# Mutating a helical minibinder against arylesterase

The binder covers a patch of arylesterase made up of a short β-strand and the loops and helices around it. Valine, proline and phenylalanine side chains provide nonpolar footholds there, among polar and charged neighbours.

Target sequence: MRFLSLLFLLGLLTACGQAKLEPLPANAVILAYGDSLTFGTGAAAGEDYPTQLSRLIAHPVVNAGVPGETTAQGLQRLNDTLDEVKPKLVLLGLGGNDFLQRLPPEDAKANLAAMLSELKRRNIPVVLLAVPSLSIPPKPHPLYAELAEQADVVLAEEQWWDILRKASLKSDAVHPNAAGYAQFAAAMAELLKEHGAIRD

Starting sequence of the 78-residue binder: MSKAVKKLLAELEKKFDAVRKDKSLEAYEKVAALNELWGEYFVKLKGKDGETLFEESGKLYRKYVRKVIEQDEAEAAQ

Predicted complex (target, then binder):
Amino acid sequence: MRFLSLLFLLGLLTACGQAKLEPLPANAVILAYGDSLTFGTGAAAGEDYPTQLSRLIAHPVVNAGVPGETTAQGLQRLNDTLDEVKPKLVLLGLGGNDFLQRLPPEDAKANLAAMLSELKRRNIPVVLLAVPSLSIPPKPHPLYAELAEQADVVLAEEQWWDILRKASLKSDAVHPNAAGYAQFAAAMAELLKEHGAIRD
Amino acid sequence: MSKAVKKLLAELEKKFDAVRKDKSLEAYEKVAALNELWGEYFVKLKGKDGETLFEESGKLYRKYVRKVIEQDEAEAAQ
């Protein structure tokens, strides 16, 4: 009994020790900041992941996706977007267009690092969303894990990869369909619960 | 800005304001409805007008998100 109670406490501390997010206040605004994957290219209006996530977790999720946006472009507009939205959490998903345009991964990493630094200066928690590389088979680019470790932020490492590797969840070679966006939204809801931002 | 863009922004703003005022919706439901309306509108034009519409409707969408959230915060403080 006491040994089982200690194992239970260690299990709770381990699960809670991986929780890097504080509980969000009711109706706290979440900013989904990114490119066409955030925007919802390949699905109808209202079928984007920010809208579907909002309905799953009962928090406002603002869609700040810009199709085709690179990390350099995302860096340039971040401050204005943060000032307009005043979010309590950011879901940061950029880099895919850098890879498609074959821009240096080192530049993408530096631009994302600058965005993470700005969010940290503002005391805004972040979930970094890994975007698959152009490798065959596609897989999460290693720069995202490096950035998440360096900036001490939550990483959604495999959730886009899990969607984008399945032809039945895609509308074209690089974009989900509505079902793909729904599954990503559900995976993000689970990640936020696991990390302590939202309650079951 | 073209007449077509101005007309669509004016229509969109009326619909956004109707969502903001809808007392049957929770704040997160209002924000989801704003996003859905935004998605319906920015595709209505192509070319340079379409680019302008996307940019300007995005600003309008974010403005109305703030209005909805500030309204909700004010109501919660009562």

Every structure and binding effect described here is computed, not measured. Each candidate carries one mutation in the template, the best design so far, and replaces that template only if it ranks higher.

## Glu36→Thr

In the Glu36→Thr variant, predicted recognition of the target is about equal to that of the template. Glu36, in the binder's second helix, rests against target Ala45 and Gly46 and forms a salt bridge with target Arg55. Threonine keeps the packing but loses the charge pair, which suggests that the bridge contributes little.

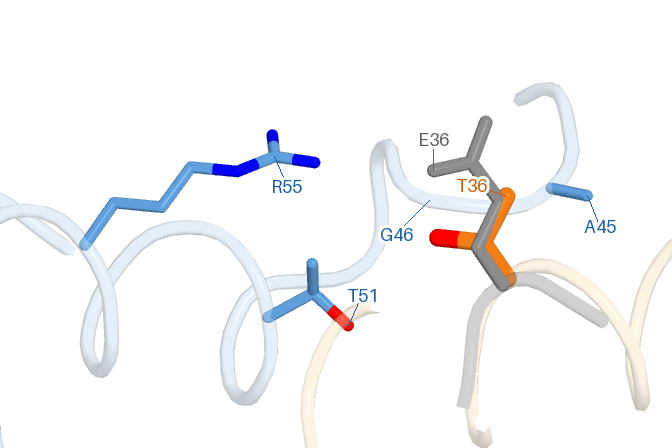
Glu36→Thr, with the old side chain in gray, the new one in orange, and target Ala45, Gly46, Thr51 and Arg55 in blue. These views use one predicted model apiece and draw its polar contacts as dashes; some don't hold up in repeat predictions, and the text doesn't count them.

## Tyr61→Leu

Swapped into the template, Tyr61→Leu greatly boosts predicted binding. The tyrosine, in the third helix, lies against target Val62 and Asn63 and hydrogen-bonds to the Asn63 backbone. Leucine retains only the Val62 contact, but the second helix engages differently. Binder Tyr28 gains a backbone hydrogen bond with target Ser54, binder Val31 reaches target Val62, and binder Asn35 exchanges its hydrogen bond to target Asp48 for one to the backbone of target Val61.

The smaller side chain plausibly lets the binder settle more snugly against the strand, outweighing the contacts it gives up. This candidate becomes the template.

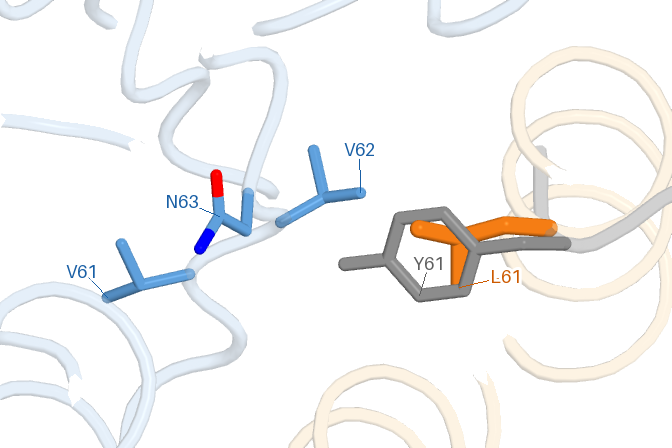
Tyr61→Leu beside target Val61, Val62 and Asn63.

## Phe42→Asn

Computed affinity following Phe42→Asn turns out higher. Both side chains reach from the second helix to target Phe39, so the contacts alone do not explain the gain. A bulky ring may simply be more than this spot comfortably accommodates. Asn42 joins Leu61 in the template.

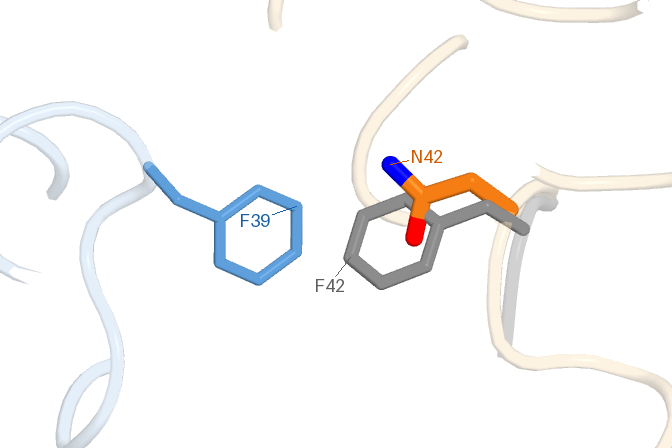
Phe42→Asn beside target Phe39.

## Phe54→Ile

Predicted affinity after Phe54→Ile stands roughly level with that of the template. This third-helix phenylalanine meets target Phe39, Val66 and Pro67, and isoleucine lets go of Val66. Elsewhere, binder Glu40 and Val43 gain packing, while binder Ala27 loses target Asn27 and binder Tyr28 loses its hydrogen bond. The changes may offset one another, and Phe54 stays.

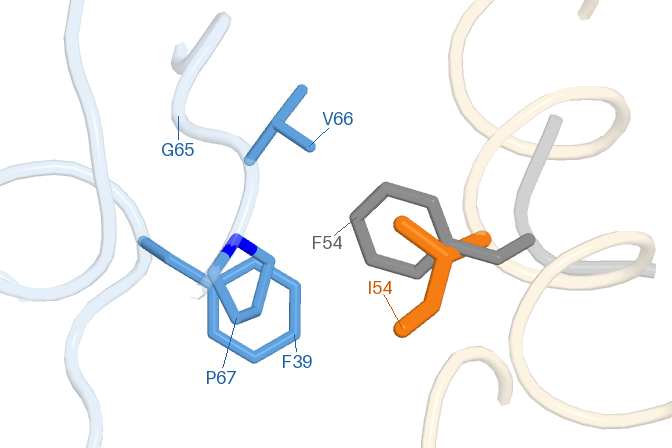
Phe54→Ile with target Phe39, Gly65, Val66 and Pro67.

## Asn42→Ala

Following Asn42→Ala, the modelled complex is about equally stable. Alanine only grazes target Phe39, against which asparagine rested, and neighbouring binder Val43 picks up the contact. Since alanine serves as well as asparagine, the earlier gain probably came from removing the ring rather than adding an amide. The template keeps Asn42.

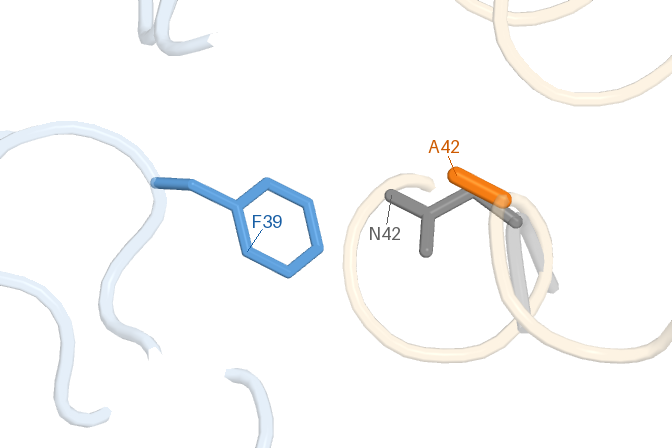
Asn42→Ala beside target Phe39.

## Ile69→Glu

In the Ile69→Glu variant, predicted recognition is far poorer than in the template. Ile69, in the third helix, sits on the nonpolar side chains of target Val29 and Pro60. The variant cannot be placed reliably on the target, so its contacts are unknown. A likely cause is the loss of a fitted hydrocarbon surface, compounded by the cost of drawing a carboxylate out of water.

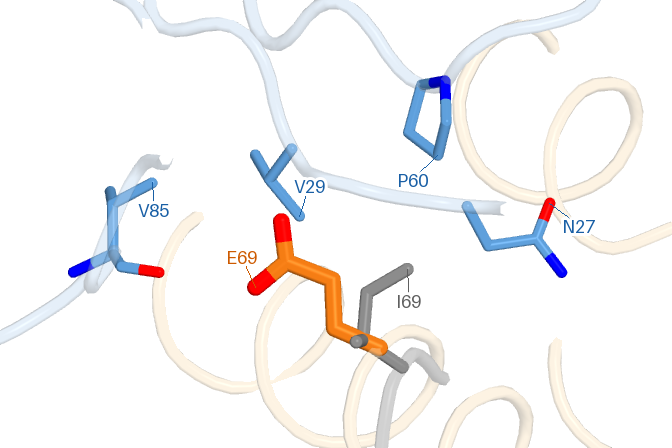
Ile69→Glu laid onto the template's pose, with target Asn27, Val29, Pro60 and Val85.

## Glu40→Ile

Introduced into the template, Glu40→Ile does not appreciably alter predicted binding. Either side chain, projecting from the second helix, merely brushes target Ala45. Added hydrophobicity appears to earn nothing where there is so little surface to bury.

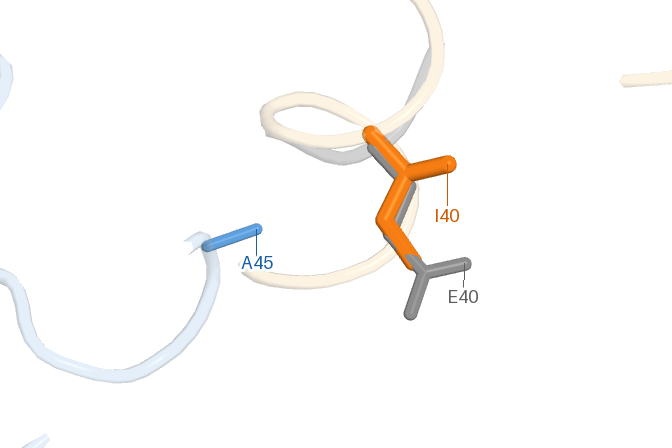
Glu40→Ile near target Ala45.

## Ile69→His

Modelled affinity following Ile69→His turns out much lower. Histidine still touches target Val29 but loses Pro60. Binder Asn35 also loses its hydrogen bond to target Thr51, and binder Ala27 and Val65 lose packing, although binder Arg66 and Asp72 make new contacts. Together with the glutamate result, this suggests that the site needs an aliphatic shape that neither an acid nor a flat, polar ring supplies. Ile69 stays.

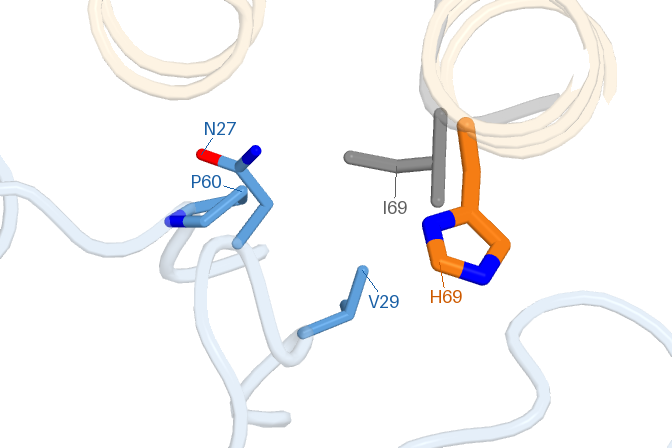
Ile69→His with target Asn27, Val29 and Pro60.

## Val43→Phe

Expected affinity after Val43→Phe stands about level with that of the template. Val43 lies in a binder loop, just within reach of target Phe39. Phenylalanine lies against both Phe39 and target Pro67, while binder Ala27 loses target Asn27. The extra local packing brings no net benefit and is not carried forward.

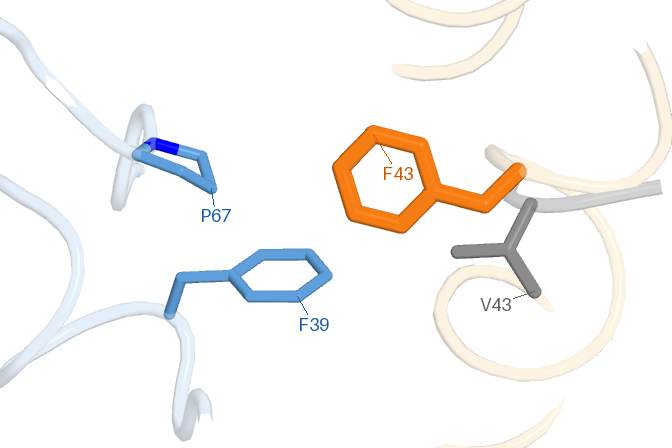
Val43→Phe with target Phe39 and Pro67.

## Val43→Asn

Following Val43→Asn, the complex is predicted to be about as stable as before. Asparagine gives up valine's glancing touch on target Phe39 and finds no lasting partner, while binder Ala32 meets target Arg55. With aromatic and polar replacements both tolerated, this loop position seems to bear little load.

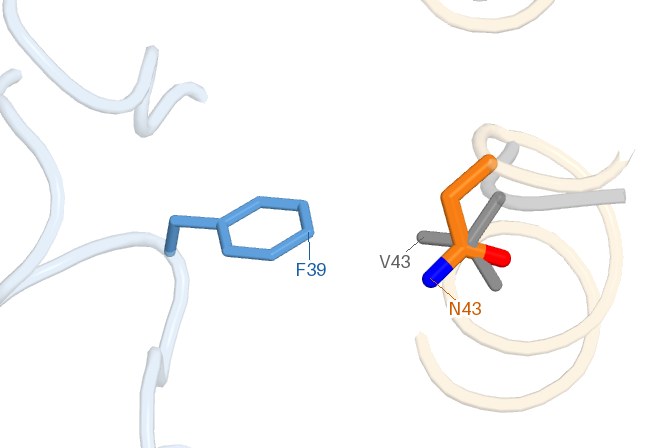
Val43→Asn near target Phe39.

## Arg66→Thr

In the Arg66→Thr variant, computed recognition roughly equals that of the template. The arginine extends from the third helix across target Glu84, Val85 and Lys86 and hydrogen-bonds to the Val85 backbone. Threonine instead bonds to the Glu84 backbone. That bond, along with removal of a positive charge near Lys86, may compensate for the lost packing.

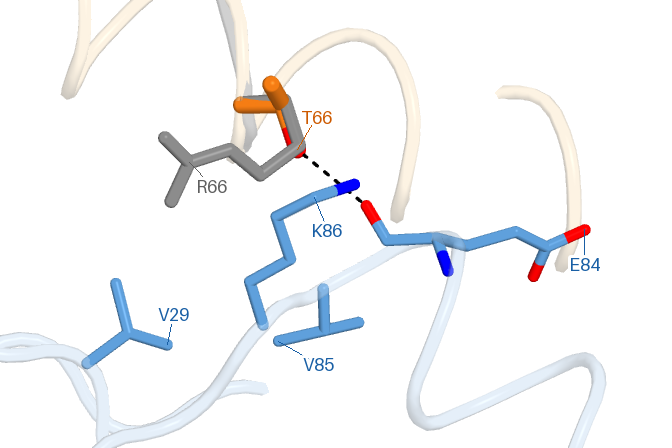
Arg66→Thr with target Val29, Glu84, Val85 and Lys86.

## Arg62→Lys

Placed in the template, Arg62→Lys leaves predicted binding essentially unaltered. At this third-helix position, both residues lie against target Glu84 and Val85 and form a salt bridge with Glu84. Because the charge is conserved, the comparison cannot tell us whether the bridge is needed.

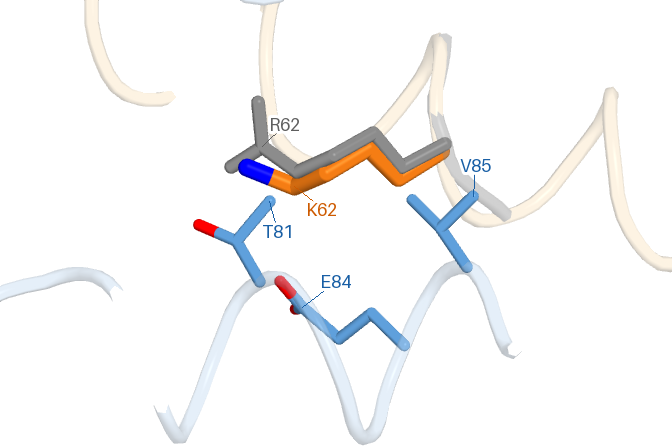
Arg62→Lys with target Thr81, Glu84 and Val85.

## Glu36→Ile

Predicted affinity following Glu36→Ile turns out practically unchanged. Isoleucine keeps target Gly46, trades target Ala45 for Thr51 and cannot pair with target Arg55. As with threonine, the salt bridge looks dispensable, but there is no gain and Glu36 remains.

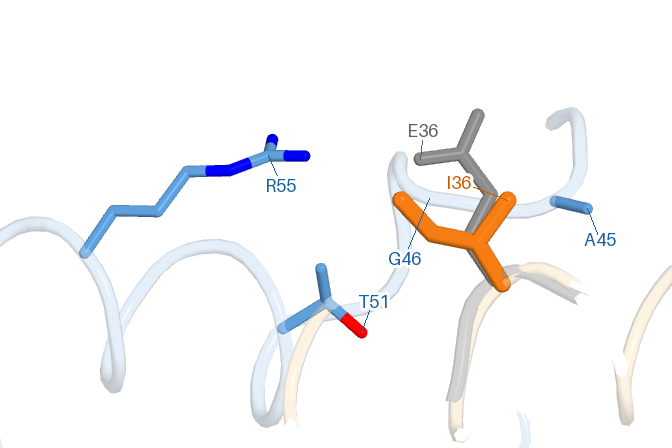
Glu36→Ile with target Ala45, Gly46, Thr51 and Arg55.

## Ala10→Arg

Computed affinity after Ala10→Arg stands close to that of the template. Position 10 is in the first helix, where neither residue holds a contact with the target. Binder Ala32 gains a contact with target Arg55, to no evident effect.

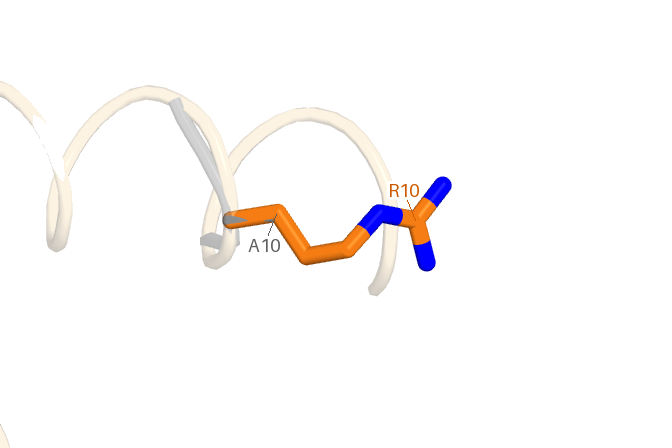
Ala10→Arg, with no target residue close enough to be drawn.

## Asp72→Ala

Following Asp72→Ala, the modelled complex has much the same stability. Asp72, late in the third helix, hydrogen-bonds to target Asn27, which alanine scarcely reaches. The bond may be worth little because water can satisfy the same polar groups.

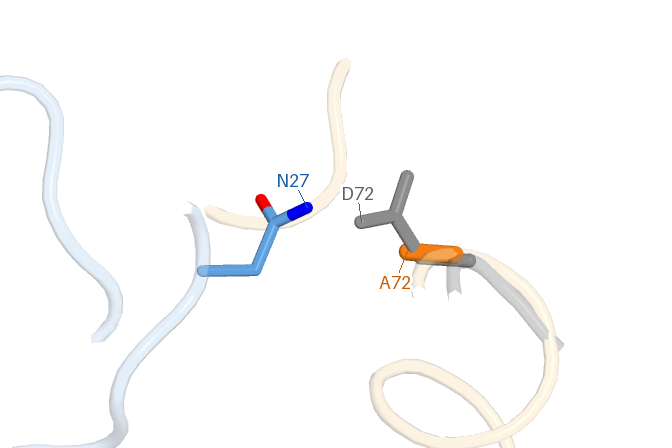
Asp72→Ala beside target Asn27.

## Val31→Leu

In the Val31→Leu variant, predicted recognition is far poorer than in the template. Val31, in the second helix, nestles against target Pro60 and Val62. Leucine holds only Pro60, and binder Ala27 loses target Asn27. Both residues are hydrophobic, so shape is the likely cause: the longer leucine may prop apart surfaces that valine allows to close. Val31 is retained.

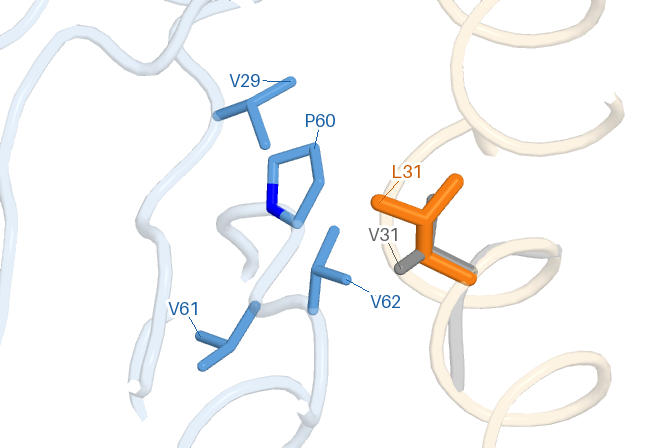
Val31→Leu with target Val29, Pro60, Val61 and Val62.

## The design with Tyr61→Leu and Phe42→Asn

The best design overall carries Tyr61→Leu and Phe42→Asn. Its predicted binding is far better than that of the starting design, and its interface is modelled with confidence.

Final sequence: MSKAVKKLLAELEKKFDAVRKDKSLEAYEKVAALNELWGEYNVKLKGKDGETLFEESGKLLRKYVRKVIEQDEAEAAQ

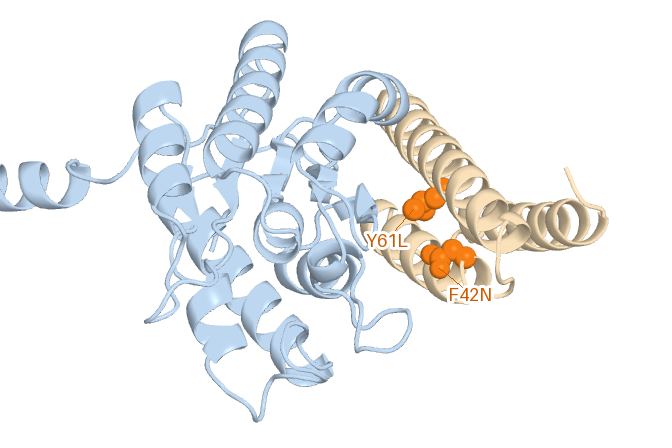
The whole final complex, with the target in pale blue, the binder in pale orange, and the Tyr61→Leu and Phe42→Asn side chains as orange spheres.

## What this target wants from a binder

The predictions favor closely fitted aliphatic side chains over target Val29, Pro60 and Val62. Of the binder positions varied, 31 and 69 appear to carry the interface, with compact valine at 31 and isoleucine at 69. Leucine is preferred to tyrosine at 61, and a small residue, asparagine or alanine, to phenylalanine at 42. Binder Tyr28, Trp38 and Val65 add packing, and binder Asn35 hydrogen-bonds to the target strand's backbone, but no mutation tests their importance.

Binder positions 10, 36, 40, 43, 54, 62, 66 and 72 tolerate the single replacements tried, even when a salt bridge or hydrogen bond is lost. The models argue against a charged or polar residue at 69, a longer side chain at 31, and the original aromatic rings at 42 and 61.